A tryptophan on a loop, with an isoleucine, a proline and several arginines sharing its surface, marks the site we are looking at today. Our target is a Cpl-7 lysozyme C-terminal domain-containing protein from Enterococcus, possibly just one domain of it. All the structures here come from modelling, and every effect on binding is predicted from them rather than measured.

Here is the target: MAKEVINGAWGNGDDRKKKLAAAGYSYDAVQAKVTELLKGSSSSQASTNPFANIVIDSNWDGELNGYLQRYYGTTVDKVISGQIKGDWNAGMTGIQFGTGGSDLVAAIQKDLGLKADRNMGPGTIRSMQAKAGTAVDRKITRPSALAKQIKTNLKTKGKPW

And here is the starting binder, a 90-residue miniprotein: NEEERIRRRLERLRREYERLKRELERLRTARELERAADRSQRAFEEVQDIIDEDPEVAEEAARFGDEMFRLLAAFLRARERAEREERRRQ

Computed backbone of the complex, before any changes:
């Protein structure tokens, strides 16, 4: 049934629903199966990088936050919240200072094997810089070699490191 | 020599860290906690300077810096709690 719907044997939209009901099939169940089969067909194609079209600059900003949030699967609000203000984050935008920390920062810390304290301090920045292969000065400046390298890696490899 | 000077700075900062830890247990008002957080942040920033200055102590100083950073975070949380309590009373 689902393959017949994919091939157009049952017509389009409303007509397809009527024909399925007349044959004793649930439209919703058939549609879910069609979606599953299309997903399977898509997955047989070569890998697609969701970051292939991003713009690379040297700014740690809300756009980079959003790319990383999509990569790690955290809420995509383009904000790193709950951070301790200091010289190490003076070059960032898209940052909010406070005490709650950031889900994105915790995900980065877990990926890097660090204690996931949710605050992007100089120790976390050092680990990111080492992993990305940039200069290791434990600061995000403006411009930031780290931000540029992460955006480059996302665009070319689909991952930040 | 330079290495001795840097190790004496680290020892002074470790004593400041221990004093600040004790203050975290005692201080109650938002103003007191803010002042202690400022001290904690300045001490933390000096640890970062030491890491920049001397690769020979960088790993030791980095571990100590992580401890100091966590203490700073604790002060900021305590200040926020005290501020909320004080606003609730007003």
């Amino acid at each position: 049934m689902a393959k017949e719907v994919i091939n157009g044997a049952w017509g389009n939209g409303d007509d397809r629903k009527k024909k399925l009901a007349a044959a004793g099939y649930s439209y919703d169940a058939v549609q879910a199966k069609v979606t599953e089969l299309l997903k399977g067909s898509s997955s047989s194609q070569a890998s697609t990088n969701p970051f292939a079209n991003i713009v690379i600059d040297s700014n740690w900003d809300g756009e980079l936050n959003g790319y990383l949030q999509r990569y790690y699967g955290t809420t995509v609000d383009k904000v790193i919240s709950g951070q301790i203000k200091g010289d190490w984050n003076a070059g960032m935008t898209g940052i909010q200072f406070g005490t709650g920390g950031s889900d994105l920062v915790a995900a980065i810390q877990k990926d890097l094997g660090l204690k996931a304290d949710r605050n992007m301090g100089p120790g976390t920045i050092r680990s990111m810089q080492a992993k990305a292969g940039t200069a290791v000065d434990r600061k995000i400046t403006r411009p930031s070699a780290l931000a540029k390298q992460i955006k480059t890696n996302l665009k070319t490899k689909g991952k930040p490191w | 020599n330079e290495e001795e000077r840097i190790r004496r700075r680290l020892e002074r900062l470790r004593r400041e860290y221990e004093r600040l830890k004790r203050e975290l247990e005692r201080l109650r008002t938002a103003r007191e906690l803010e002042r202690a957080a400022d001290r904690s942040q300045r001490a933390f920033e000096e640890v970062q300077d030491i890491i920049d200055e001397d690769p020979e102590v960088a790993e030791e100083a980095a571990r100590f810096g992580d401890e100091m950073f966590r203490l700073l975070a604790a002060f900021l949380r305590a200040r926020e709690r005290a501020e909320r309590e004080e606003r609730r009373r007003q």

The binder presents its second and third helices to the target. Every substitution is in the binder, and every residue I mention numbered 84 or higher is the target's.

We begin with glutamine 48 to aspartate and isoleucine 51 to leucine, a pair predicted to be detrimental to binding. Both positions are on helix 2, facing Arg138. Asp48 trades a hydrogen bond to that arginine for a salt bridge but no longer rests on Pro122, which Phe69 now touches. Leu51 packs against Arg138 as isoleucine does. The lost proline contact may outweigh the charge pairing, though either substitution could be responsible.

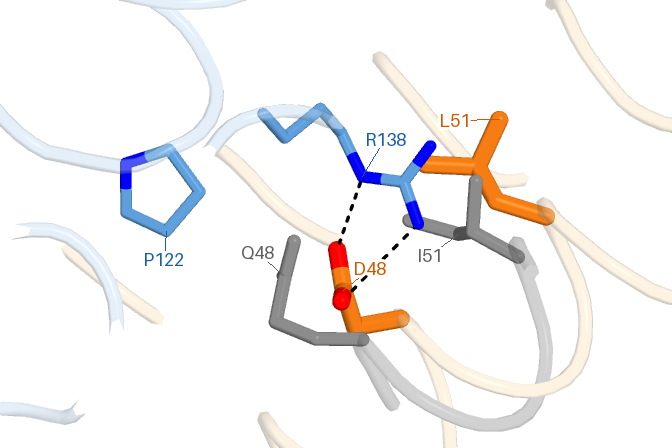
Glutamine 48 to aspartate and isoleucine 51 to leucine beside Pro122 and Arg138, with old side chains gray, new ones orange and target residues blue. Only one of the repeated predictions is pictured each time, with dashes for its possible hydrogen bonds; the discussion ignores those that don't recur across predictions.

With isoleucine 51 to tryptophan and phenylalanine 69 to glutamate, the starting design is expected to remain much the better binder. The model cannot place this variant reliably. Phe69, on helix 3, normally lies against Ile84, Trp88, Asn119 and Gly121, where burying a charge is probably costly. Tryptophan could also crowd Arg138.

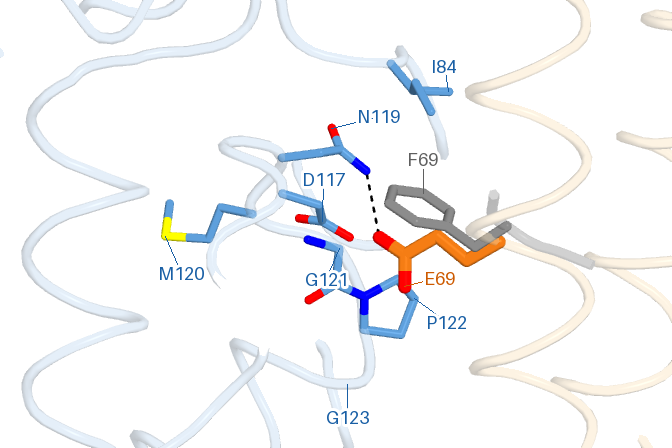
Phenylalanine 69 to glutamate, with Ile84, Asp117 and the stretch from Asn119 to Gly123.

Next come glutamate 45 to arginine and glutamate 80 to tyrosine, and predicted binding falls sharply. No dependable pose emerges. Glu45 sits near Asp87, so reversing its charge looks attractive, but Glu80 hydrogen-bonds to Thr99, and a bulky ring may not fit there. We cannot separate the two effects.

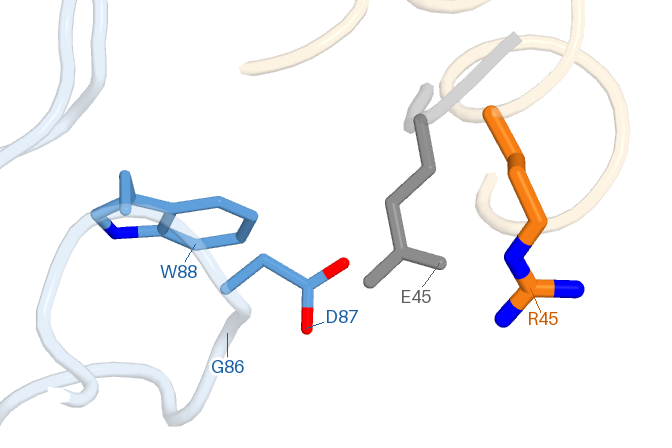
Glutamate 45 to arginine near Gly86, Asp87 and Trp88.

Phenylalanine 44 to leucine, on its own, is strongly detrimental in the model. From helix 2, Phe44 spans Trp88 and Pro122. Leucine reaches only the tryptophan, and although Phe69 picks up the proline, that apparently does not compensate. A broad aromatic face seems to matter here.

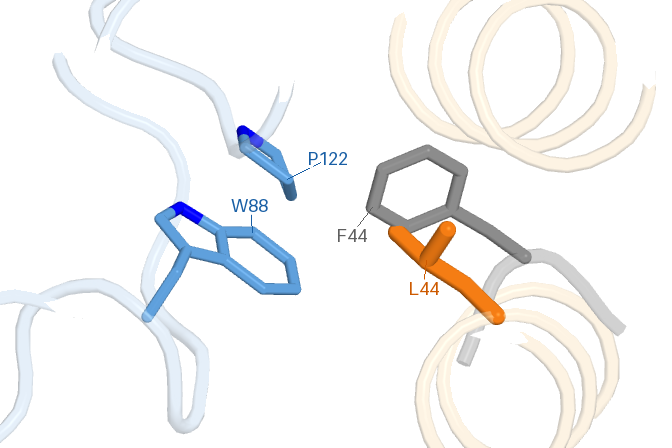
Phenylalanine 44 to leucine beside Trp88 and Pro122.

If we change glutamate 80 to aspartate, the starting design is predicted to be outperformed. Both acids touch Thr99 and hydrogen-bond to it, so the contacts do not explain the gain. Perhaps the shorter chain gives up less freedom on binding. This variant becomes the current lead.

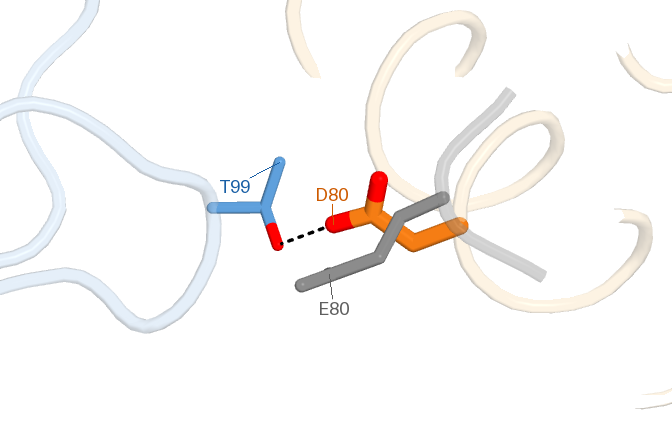
Glutamate 80 to aspartate beside Thr99.

With phenylalanine 44 to serine and alanine 73 to glutamine, computed binding drops steeply. The variant has no convincing pose. Ala73, on helix 3, only grazes Ile84 and Asn119, whereas serine removes the ring covering Trp88 and Pro122. Given the leucine result, I suspect position 44.

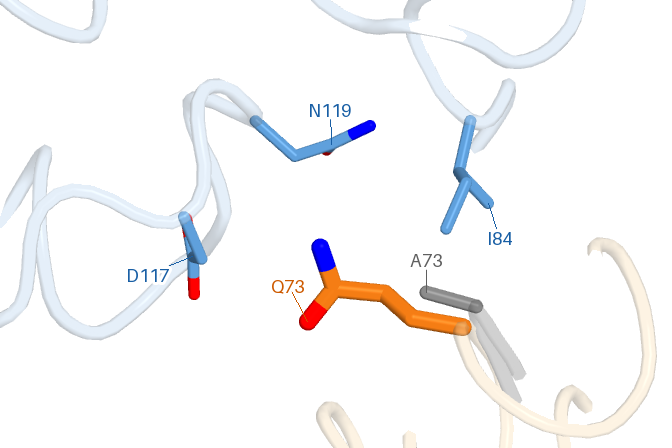
Alanine 73 to glutamine among Ile84, Asp117 and Asn119.

Glutamine 41 to arginine, together with aspartate 49 to arginine, is predicted to be beneficial. Both are on helix 2. Arg41 keeps the hydrogen bond to the backbone of Lys85, and position 49 has no lasting target contact before or after. Over on helix 3, Glu59 gains a salt bridge to Arg126. Neither arginine can take sole credit, and both carry forward in the new lead.

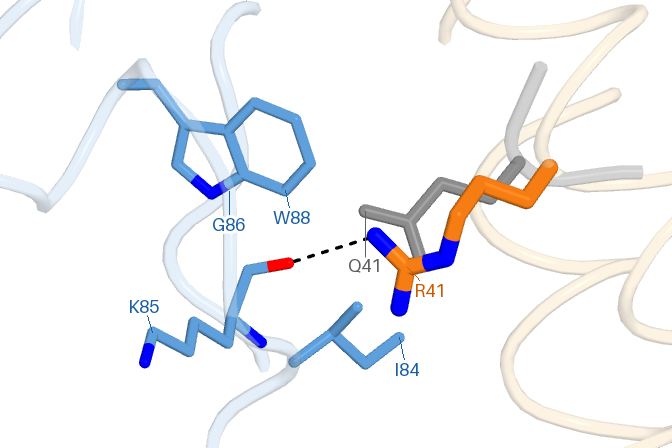
Glutamine 41 to arginine beside Ile84, Lys85, Gly86 and Trp88.

Change glutamate 59 to methionine, and the current lead is expected to be roughly matched. The salt bridge to Arg126 disappears, and methionine finds no stable partner. That charge pair apparently contributes little, perhaps because water competes for it. We keep Glu59.

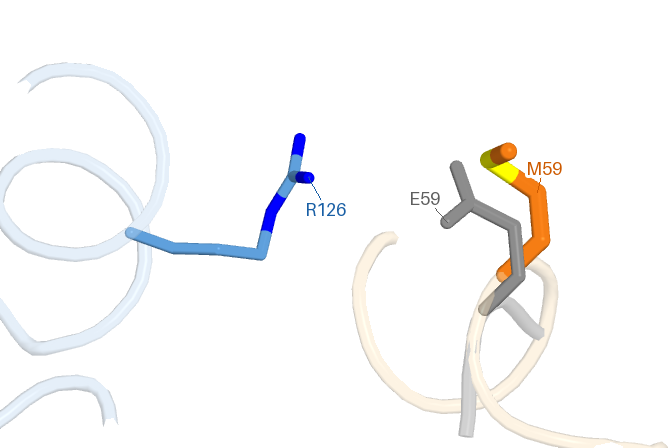
Glutamate 59 to methionine near Arg126.

With arginine 41 to phenylalanine and alanine 73 to valine, predicted binding goes far down. The model finds no trustworthy placement. Phenylalanine cannot donate a side-chain hydrogen bond to the Lys85 backbone, and branched valine is a poorer helix former than alanine. Either could contribute.

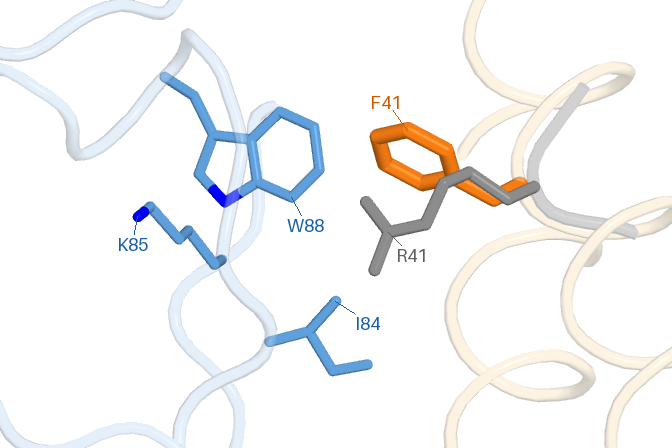
Arginine 41 to phenylalanine near Ile84, Lys85 and Trp88, overlaid on the earlier design's pose.

Glutamate 59 to alanine is computed to be essentially neutral. Again the link to Arg126 goes, with nothing replacing it. Since long and short side chains both serve, that salt bridge is unlikely to explain the earlier gain. The current lead stands.

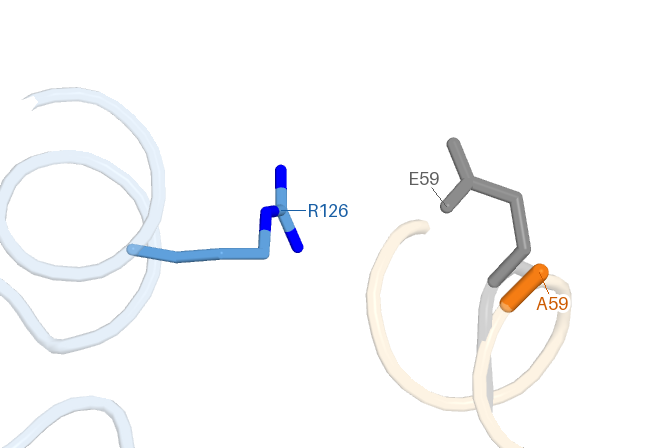
Glutamate 59 to alanine near Arg126.

Take aspartate 66 to leucine, and the current lead is predicted to bind far better than the variant. Asp66, on helix 3, merely brushes Gly123, yet with leucine the pose becomes uncertain. So light a contact does not explain the loss, and may understate what this position does.

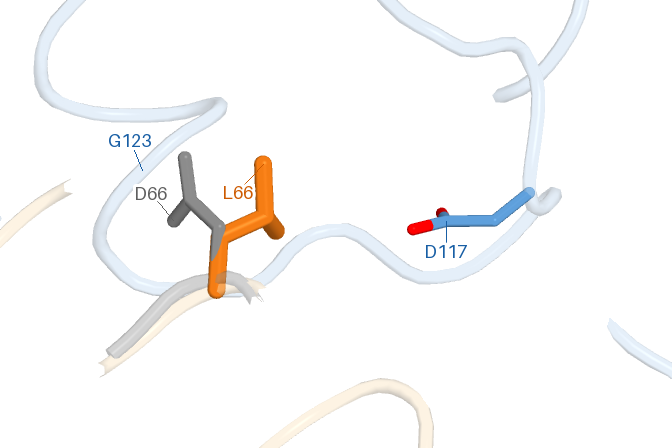
Aspartate 66 to leucine near Asp117 and Gly123, superimposed on the earlier design's pose.

With phenylalanine 44 to tyrosine and arginine 77 to methionine, modelled binding falls a long way. Tyr44 still covers Trp88 and Pro122, and on helix 3, Met77 settles against Thr99, which arginine only skims. The contacts offer no clear reason for the drop.

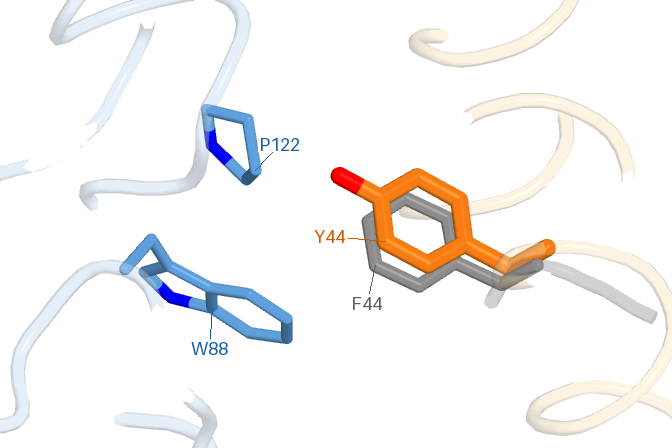
Phenylalanine 44 to tyrosine against Trp88 and Pro122.

Phenylalanine 44 to tyrosine alone is predicted to be detrimental, though less so than the pair. The ring keeps both partners, so the hydroxyl may be awkward to accommodate in this nonpolar patch. The comparison also suggests that Met77 adds a cost of its own.

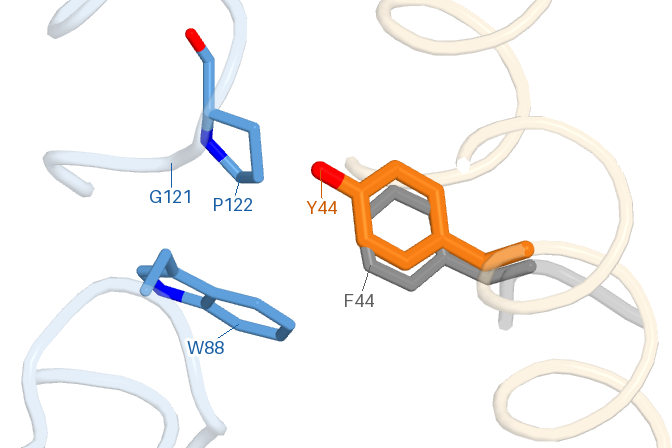
Phenylalanine 44 to tyrosine beside Trp88, Gly121 and Pro122.

If we make glutamine 48 to asparagine and aspartate 66 to proline, the current lead is expected to stay far ahead. No reliable complex results. Asparagine may be too short to reach both Pro122 and Arg138, while proline is liable to disrupt helix 3.

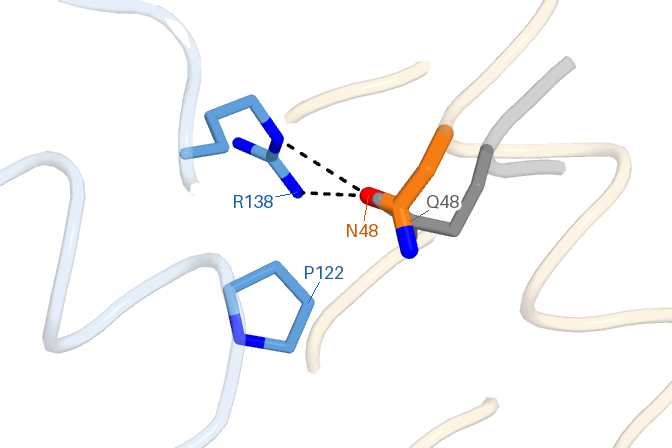
Glutamine 48 to asparagine near Pro122 and Arg138.

With alanine 62 to leucine and alanine 73 to glutamine, predicted binding goes up. On helix 3, Leu62 reaches Arg126, with which alanine has no regular contact, and an arginine's hydrocarbon stem can suit a leucine well. Gln73 packs against Ile84 and hydrogen-bonds to the backbone of Asp117, while Arg77 gains a hydrogen bond to the backbone of Thr99. The credit belongs to the pair, and both join the current lead. This also points to serine 44 as the trouble in the earlier Gln73 variant.

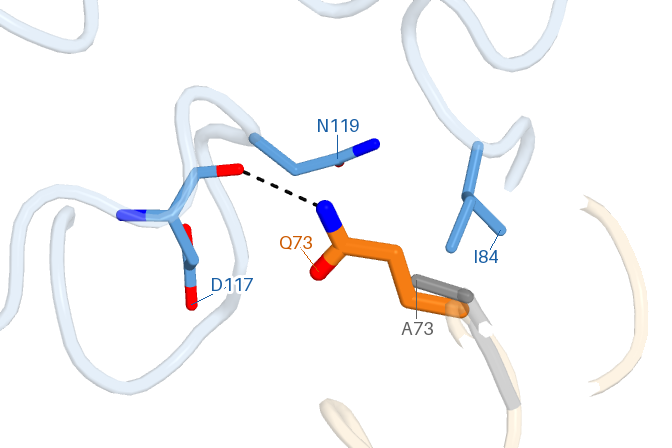
Alanine 73 to glutamine beside Ile84, Asp117 and Asn119.

Arginine 41 to histidine with phenylalanine 44 to alanine is computed to be highly detrimental. The binder cannot be positioned with confidence. Histidine may fall short of the Lys85 backbone, and alanine strips away the ring over Trp88 and Pro122, where even leucine does poorly.

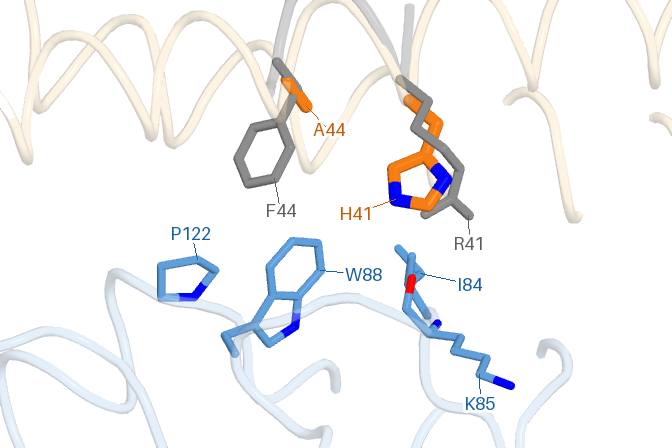
Arginine 41 to histidine and phenylalanine 44 to alanine, with Ile84, Lys85, Trp88 and Pro122.

With glutamine 48 to phenylalanine and arginine 70 to tryptophan, the current lead is predicted to be the better binder by a wide margin. Phe48 touches Pro122 and Arg138 but loses the hydrogen bond. On helix 3, Trp70 removes a positive charge beside Lys115 and lies against that lysine and Asp117. Meanwhile, Gln73 shifts its hydrogen bond from the backbone of Asp117 to the side chain and touches Asn119, and Asp80 stops packing on Thr99. The added bulk may unsettle these polar contacts.

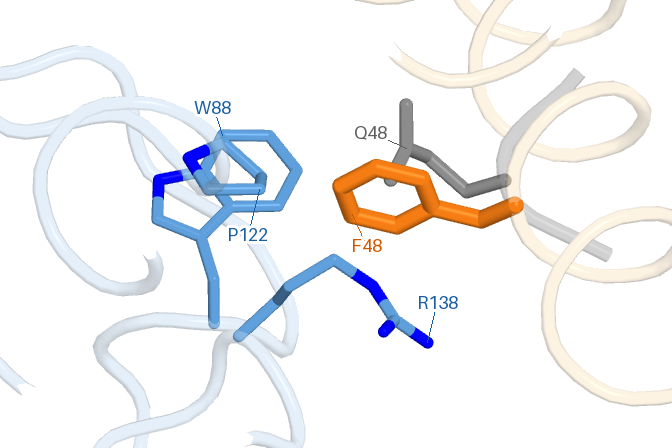
Glutamine 48 to phenylalanine near Trp88, Pro122 and Arg138.

The best design overall therefore carries Arg41, Arg49, Leu62, Gln73 and Asp80. Its interface is modelled with confidence, and it is predicted to bind far better than the starting design.

Here is its sequence: NEEERIRRRLERLRREYERLKRELERLRTARELERAADRSRRAFEEVQRIIDEDPEVAEEALRFGDEMFRLLQAFLRARDRAEREERRRQ

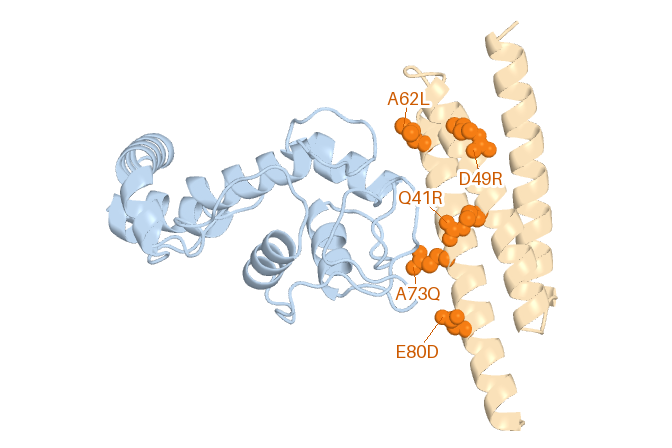
The whole final complex, with the target pale blue, the binder pale orange and side chains that differ from the start as orange spheres.

So what does this target want? The predictions favor a nonpolar center, with Phe44 across Trp88 and Pro122, Phe69 alongside, and Leu72 and Leu76 against Ile84. Around it, they favor polar side chains of suitable reach: Arg41 to the Lys85 backbone, Gln48 and Asp52 to Arg138, Gln73 to the Asp117 backbone, and Arg77 and Asp80 to Thr99. Ile51 and Leu62 add packing against the target's arginines, while position 59 tolerates change.

The clearest things to avoid, on these predictions, are a smaller or hydroxyl-bearing side chain at 44 and leucine at 66. Paired substitutions also caution against a charge at 69, replacing Gln48, and large rings at the polar rim. An extra salt bridge or more contact does not by itself promise better predicted binding.